Target sequence: MIKILLGCDGFGEDLKNAIKTYLLSHNNKQYEVIDYGCCEYYKASATVATELKKLLERNETAFGMLFCGTGMGVSIIANKFEGISAATCENERAVRCARAISDANILCLGGKFTSSEDGIKMADAFLEQEFVQPPKSSEVSTPEWWSEDVENFLKTSKEGIAQVLAAQK

Starting binder sequence: SRKETLKEMKEILQKMIDESEDEFSKEMKIFAKVAMDFLKKLVEKGDDYDERDIKIFLTLLENAEKNKDKGSKYDFSELIEKAKKLQ

Backbone model:
Amino acid sequence: MIKILLGCDGFGEDLKNAIKTYLLSHNNKQYEVIDYGCCEYYKASATVATELKKLLERNETAFGMLFCGTGMGVSIIANKFEGISAATCENERAVRCARAISDANILCLGGKFTSSEDGIKMADAFLEQEFVQPPKSSEVSTPEWWSEDVENFLKTSKEGIAQVLAAQK
Amino acid sequence: SRKETLKEMKEILQKMIDESEDEFSKEMKIFAKVAMDFLKKLVEKGDDYDERDIKIFLTLLENAEKNKDKGSKYDFSELIEKAKKLQ
Repeated sequence: MIKILLGCDGFGEDLKNAIKTYLLSHNNKQYEVIDYGCCEYYKASATVATELKKLLERNETAFGMLFCGTGMGVSIIANKFEGISAATCENERAVRCARAISDANILCLGGKFTSSEDGIKMADAFLEQEFVQPPKSSEVSTPEWWSEDVENFLKTSKEGIAQVLAAQK
Repeated sequence: SRKETLKEMKEILQKMIDESEDEFSKEMKIFAKVAMDFLKKLVEKGDDYDERDIKIFLTLLENAEKNKDKGSKYDFSELIEKAKKLQ
């Protein structure tokens, strides 16, 4: 069972509802969708980030999805929470790279930039794509720069990231 | 043609919305909007639509049929049948 935590502001609400409808319709019955509703983008972002952090600390499989006008505000706020890697994406390639390269655990979309059709495909890509796996699909080819050297770097990079963050005051 | 089938599906869905929207649940209203947006995009693509688009649309339709309002006179059987032909 994969838990998917949703939140939005007014500009992202239609896109959130379209994606929620799709996730609840899903031919893959493994999703548990938890919708925290619509409020100011910073409150929505903080709620999803806080609840996702709790689930990840309990070693549960979970993801967040946040929706505002551009997707930028929700990601900026969510990334202030320890253990959260939120990515604002405008297309499927960006989504797959956010998962494959950055191990993003929150997808952030802009209701002013992303149609319901594209948003649903991007949500699918986000939930399908794994860390360090080549980012590809029927519509996204593996980047030319993707190599075994890149994969080896990504496998070890999390320790370096943790060290840099731990050194901060 | 595939484009003609997509246009027929759009007409069927539009007629269903026009006749039944006042009786739709909140969830069905959201579905109708999403489904119509999908069909409009598919019609624009014509014969160039992605097989993933049809799979997603069929998923939405089958779930809507499974969870439609009790006692409703509308159903998604014709749309489902046509979408399966486009796979």

The target is a diatom ribose-5-phosphate isomerase. Helices 2 and 3 of the 87-residue minibinder meet an uncharged target patch around Ala18, Tyr22, Ser25 and Ile120, beside the target's charged Glu92, Glu117, Lys121 and Glu139. All structures and binding outcomes here are computed, with no measurements behind them. Every swap is in the binder, and each candidate is compared with the incumbent, the best design so far.

## Candidate 1

Is Phe31 to Tyr expected to keep, gain or lose binding? It is likely to gain. Phe31, on helix 2, has no steady partner, whereas tyrosine rests against target Thr21. Its hydroxyl may suit that partly polar surface. The swap carries forward.

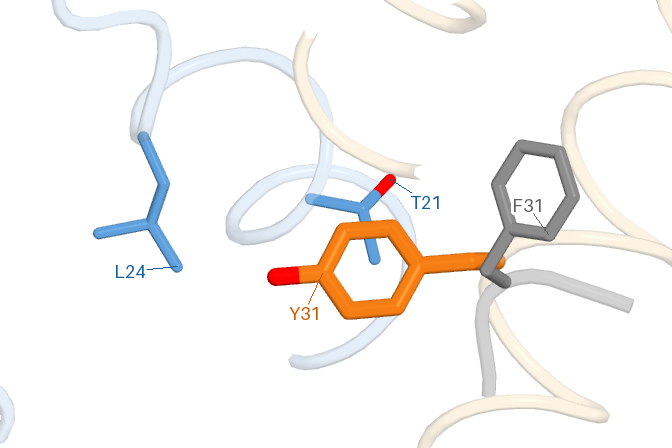
Phe31 to Tyr near target Thr21 and Leu24, with the old side chain gray, the new orange and target residues blue. Here and below, any dashes link polar atoms that lie close in one sampled model; some don't hold up in repeat predictions, and the text doesn't count them.

## Candidate 2

Are Lys29 to Tyr, Lys45 to Ala and Asn63 to Ala a gain or a loss? A predicted loss, so the incumbent stays. Position 29 remains out of contact, and Ala45 removes a positive charge near target Lys121. On helix 3, Ala63 gives up hydrogen bonds to the target backbone at Thr21, Tyr22 and Ser25, a plausible cost.

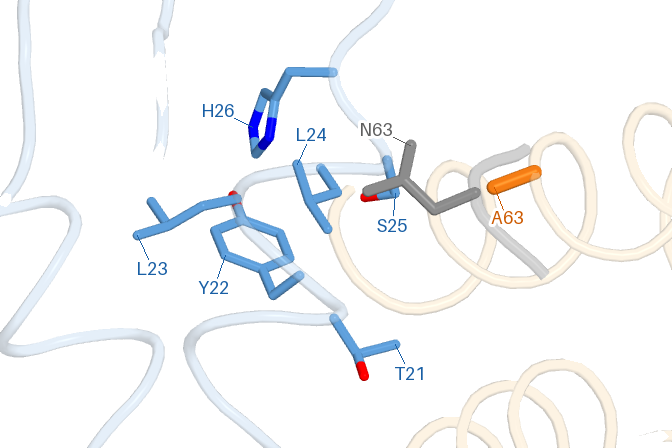
Asn63 to Ala beside target Thr21 through His26.

## Candidate 3

Does Lys41 to Leu cost anything? Yes, predicted binding falls sharply, and the swap is dropped. Lysine on helix 2 lies against target Glu117, while the variant cannot be placed reliably. A greasy side chain probably suits this acidic spot poorly.

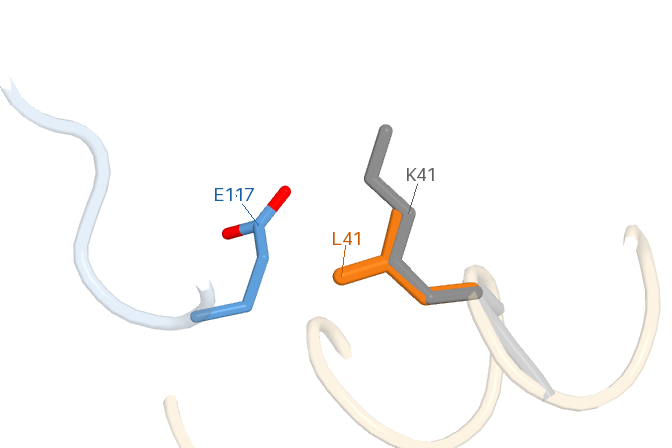
Lys41 to Leu, overlaid on the earlier pose, near target Glu117.

## Candidate 4

Do Glu62 to Lys and Asn63 to Ala loosen the hold? Yes, the modelled hold weakens, and neither is kept. Position 62 has no steady partner either way. Ala63 still touches target Ser25 but forfeits the backbone hydrogen bonds, which seem useful in this incumbent.

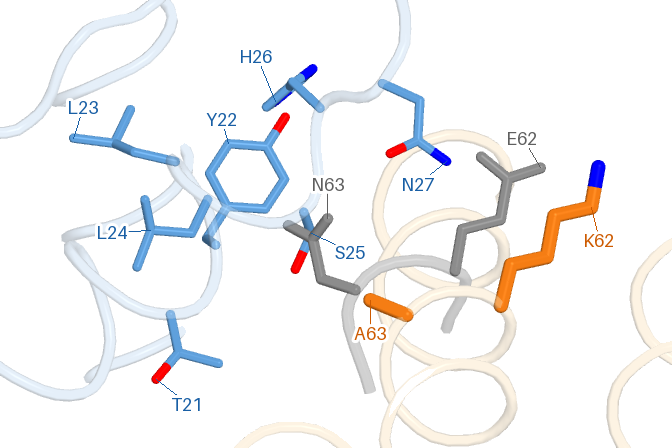
Glu62 to Lys and Asn63 to Ala beside target Thr21 through Asn27.

## Candidate 5

Should Lys45 to Arg keep, gain or lose binding? It is expected to lose heavily, so lysine stays. Both put a positive charge from helix 2 near target Lys121. The binder's Arg52 and Asn63 each lose a hydrogen bond to the target backbone, though the contacts hardly explain so large a drop.

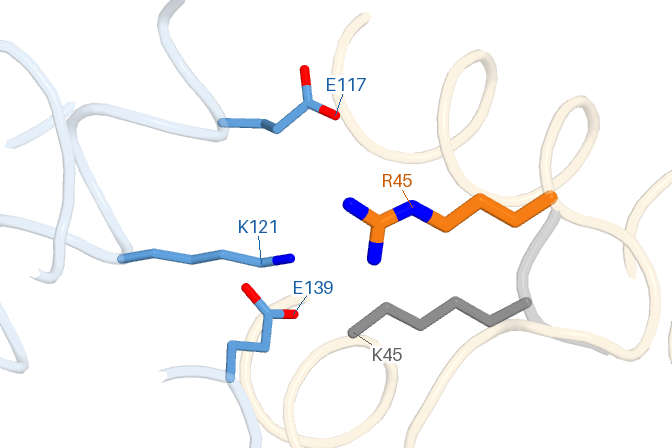
Lys45 to Arg near target Glu117, Lys121 and Glu139.

## Candidate 6

Do Arg52 to Val and Asn63 to His add up to a gain or a loss? A large predicted loss, and both are discarded. In the incumbent, Arg52 on helix 3 forms a salt bridge with target Glu92, and Asn63 bonds to the target backbone. Valine cannot make that bridge, but without a dependable pose the cause is uncertain.

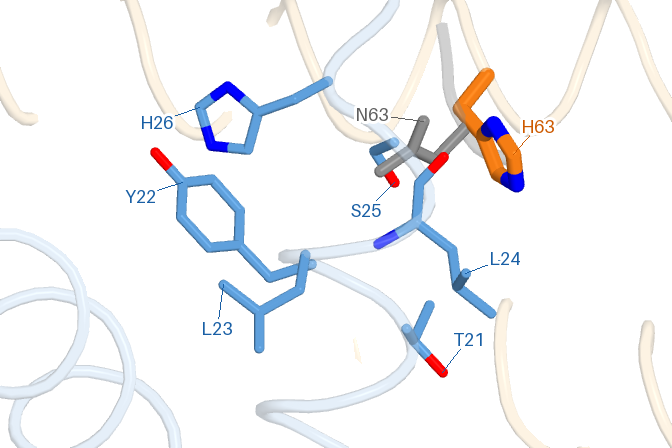
Asn63 to His beside target Thr21 through His26.

## Candidate 7

Is there a price for Tyr31 to Phe, Lys41 to Arg and Leu60 to Phe? Yes, a steep one in computed binding, so the incumbent stands. Beforehand, Tyr31 meets target Thr21, Lys41 meets target Glu117, and Leu60 sits against target Tyr22 and Ile120. No trustworthy pose emerges afterwards. The lost hydroxyl or crowding at position 60 could contribute.

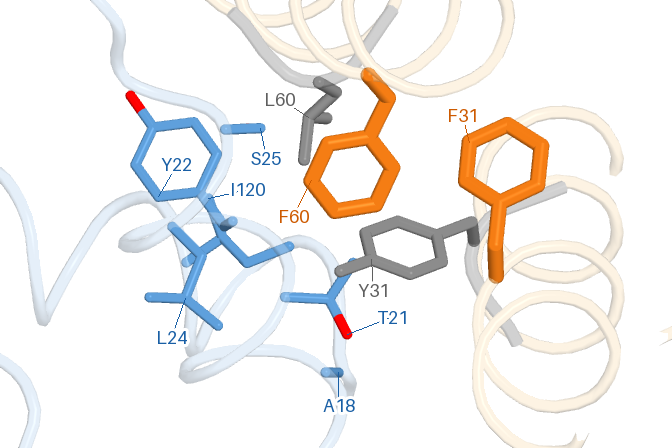
Leu60 to Phe and Tyr31 to Phe near target Thr21, Tyr22 and Ile120.

## Candidate 8

Does Asn63 to Thr weaken the grip? Yes, the predicted grip is much weaker, and asparagine stays. Threonine keeps the backbone hydrogen bond to target Ser25 but misses those to target Thr21 and Tyr22, perhaps through shorter reach. The binder's Thr59 and Leu60 also lose contacts, suggesting that helix 3 sits less snugly.

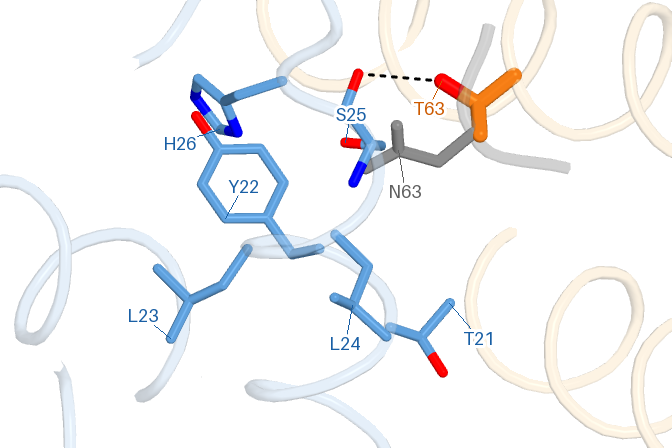
Asn63 to Thr beside target Thr21 through His26.

## Candidate 9

What happens to binding with Arg52 to His, Asp53 to Glu and Ile56 to Met? It is expected to fall steeply, and none is kept. The original helix 3 residues supply salt bridges to target Glu92 and Lys121 and hydrophobic contact with target Tyr22 and Ile120. The variant's placement is uncertain, and no single swap can be blamed.

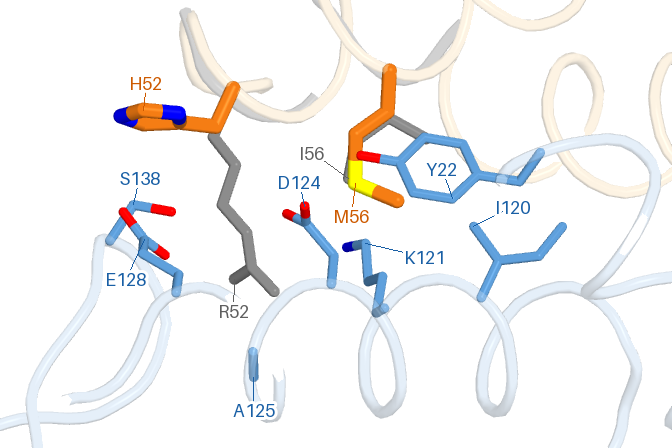
Arg52 to His and Ile56 to Met, overlaid on the earlier pose, near target Tyr22, Ile120 and Lys121.

## Candidate 10

Are Val34 to Glu and Asp37 to Arg a gain or a loss? A large computed loss, leaving the incumbent in place. On helix 2, Val34 touches target Ala18, while Asp37 has no steady partner. The variant finds no convincing pose, possibly because glutamate brings charge into a nonpolar contact.

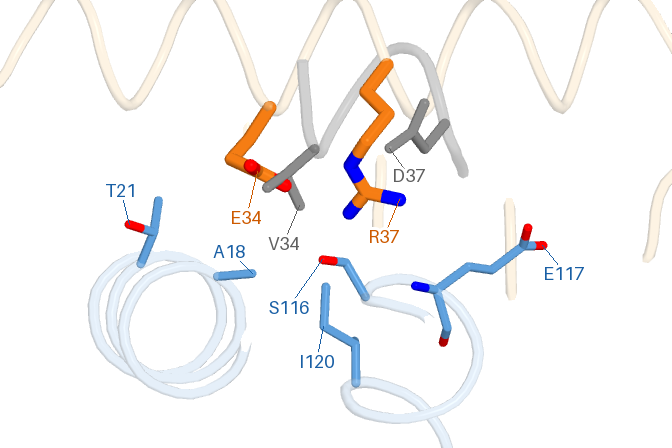
Val34 to Glu and Asp37 to Arg near target Ala18, Thr21 and Glu117.

## Candidate 11

Do Lys41 to Arg, Lys45 to Ala and Thr59 to Arg cost any binding? No, predicted binding improves. Arg41 keeps the contact with target Glu117 and adds a salt bridge to target Asp118. Ala45 removes one positive charge near target Lys121, although Arg41 brings another close. Where Thr59 touches only target Tyr22, the longer arginine also reaches target Ser25 and His26. All three carry forward, with the credit unresolved.

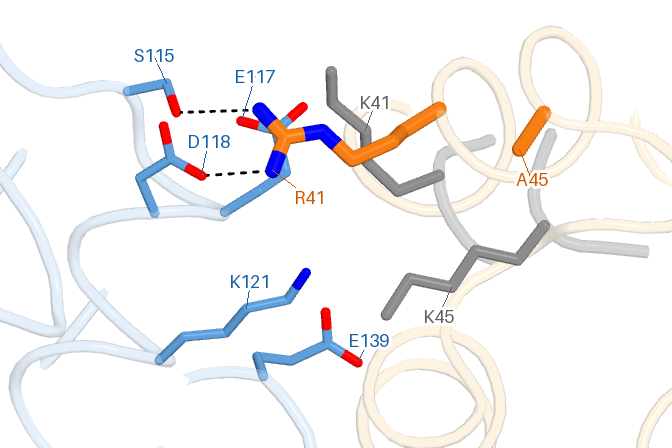
Lys41 to Arg and Lys45 to Ala near target Glu117, Asp118 and Lys121.

## Candidate 12

Do Ile30 to Asp and Asn63 to Ala reduce the hold? No, the modelled hold is firmer, and both join the incumbent. Position 30 leaves target Asn17 but stays on target Thr21, while its helix 2 neighbors Tyr31 and Val34 gain contacts. Asn63 already lacks its hydrogen bonds to the target here, so alanine, still touching target Ser25, may now sacrifice little.

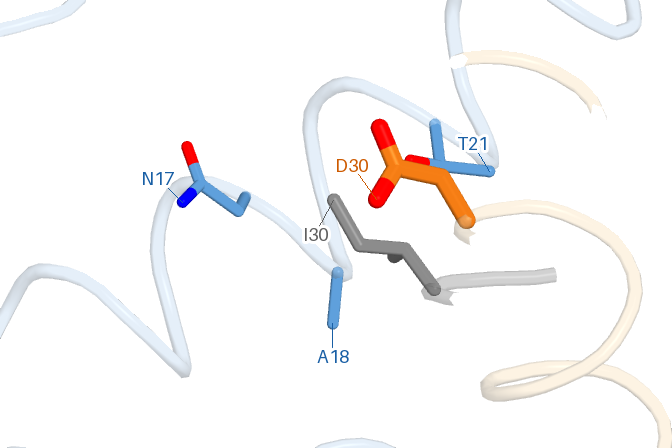
Ile30 to Asp near target Asn17, Ala18 and Thr21.

## Candidate 13

Should Phe38 to Tyr with Arg52 to Val keep, gain or lose binding? The pair is predicted to lose badly and is set aside. Tyr38 preserves the ring's contacts with target Glu117 and Ile120 and adds a backbone hydrogen bond. Val52 touches target Lys121 and Glu139, but the bridge to target Glu92 is gone, which may matter more.

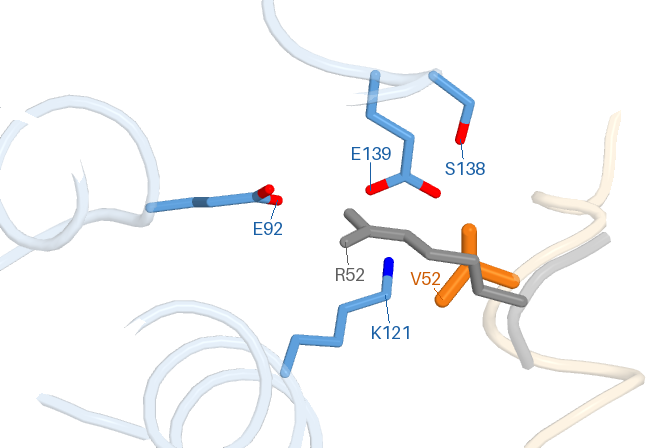
Arg52 to Val near target Glu92, Lys121 and Glu139.

## Candidate 14

Do Phe38 to Lys and Asp50 to Trp bring a gain or a loss? A large predicted loss, so neither stays. Phe38 lies against target Glu117 and Ile120, and Asp50, in a loop, pairs with target Lys121. Losing either the ring or the acid could hurt, but the variant has no reliable pose to inspect.

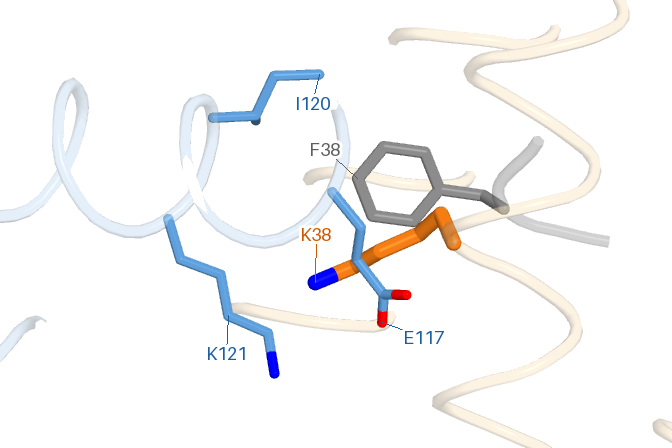
Phe38 to Lys near target Glu117, Ile120 and Lys121.

## Candidate 15

Does Asp48 to Asn cost anything? No, computed binding is about the same, and the incumbent remains. Neither side chain at this loop position steadily touches the target, which probably explains the indifference.

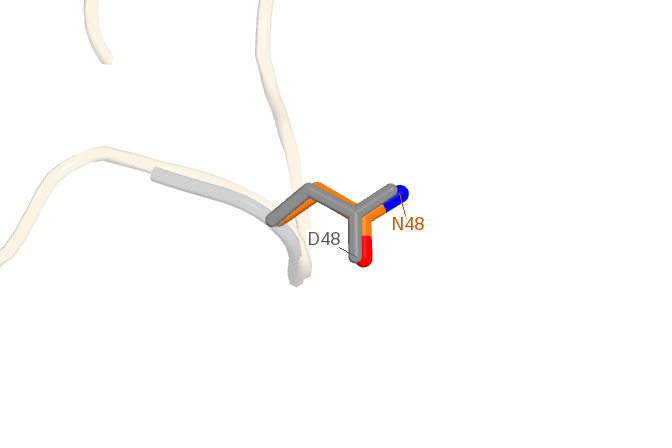
Asp48 to Asn, with no target residue close enough to draw.

## Candidate 16

Do Val34 to His, Arg52 to His and Ala63 to Ser loosen the grip? Yes, the predicted grip is far weaker, and all are dropped. His34 keeps valine's contacts with target Ala18 and Thr21, and Ser63 adds a bond to the backbone of target Ser25. His52 trades the bridge to target Glu92 for a hydrogen bond to target Asp124, possibly a poor exchange.

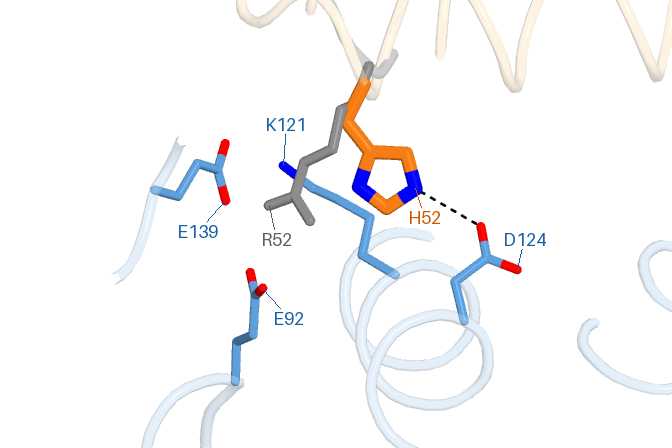
Arg52 to His near target Glu92, Lys121 and Asp124.

## Candidate 17

How should binding fare with Val34 to Met, Phe38 to Arg and Arg41 to His? It is expected to drop sharply, so the incumbent stays. The pose shifts, and Met34 leaves target Ala18 for target Ile120. Arg38 loses the ring's packing and puts a like charge near target Lys121, while His41 lacks arginine's links to target Ser115 and Asp118. Each could contribute.

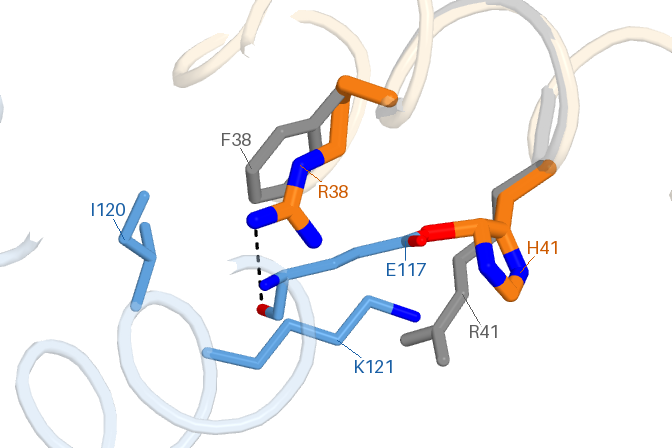
Arg41 to His and Phe38 to Arg near target Glu117, Ile120 and Lys121, with the old binder overlaid on the new pose.

## What this target wants

The best design is candidate 12, predicted to bind far better than the start. It carries Ile30 to Asp, Phe31 to Tyr, Lys41 to Arg, Lys45 to Ala, Thr59 to Arg and Asn63 to Ala.

Final sequence: SRKETLKEMKEILQKMIDESEDEFSKEMKDYAKVAMDFLKRLVEAGDDYDERDIKIFLRLLEAAEKNKDKGSKYDFSELIEKAKKLQ

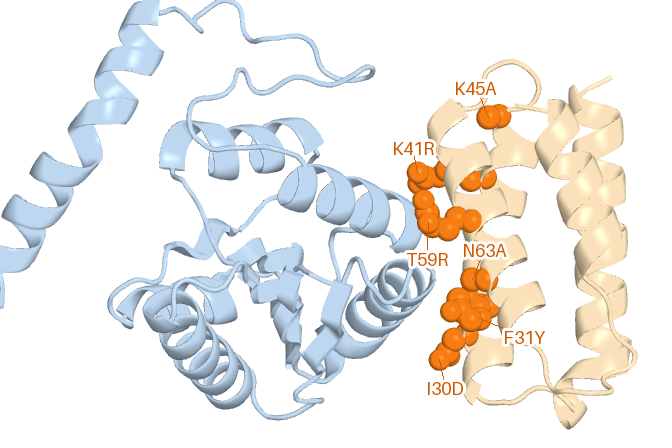
The final complex, with the target pale blue, the binder pale orange and the changed side chains as orange spheres.

The predictions favor a nonpolar center, with binder Val34, Phe38 and Ile56 covering target Ala18, Tyr22 and Ile120. Beside it, they favor tyrosine at 31 against target Thr21, and the best design has a long arginine at 59 reaching target His26. Around the edge they favor complementary charges: Arg41 for target Asp118, Arg52 for target Glu92, and Asp50 and Asp53 for target Lys121.

They argue against charge at binder positions 34 and 38, leucine at 41, arginine at 45 and replacing Arg52, though several of these lessons rest on combined swaps. Position 63 depends on context: asparagine is favored while it bonds to the target backbone, and alanine appears acceptable once those bonds are gone.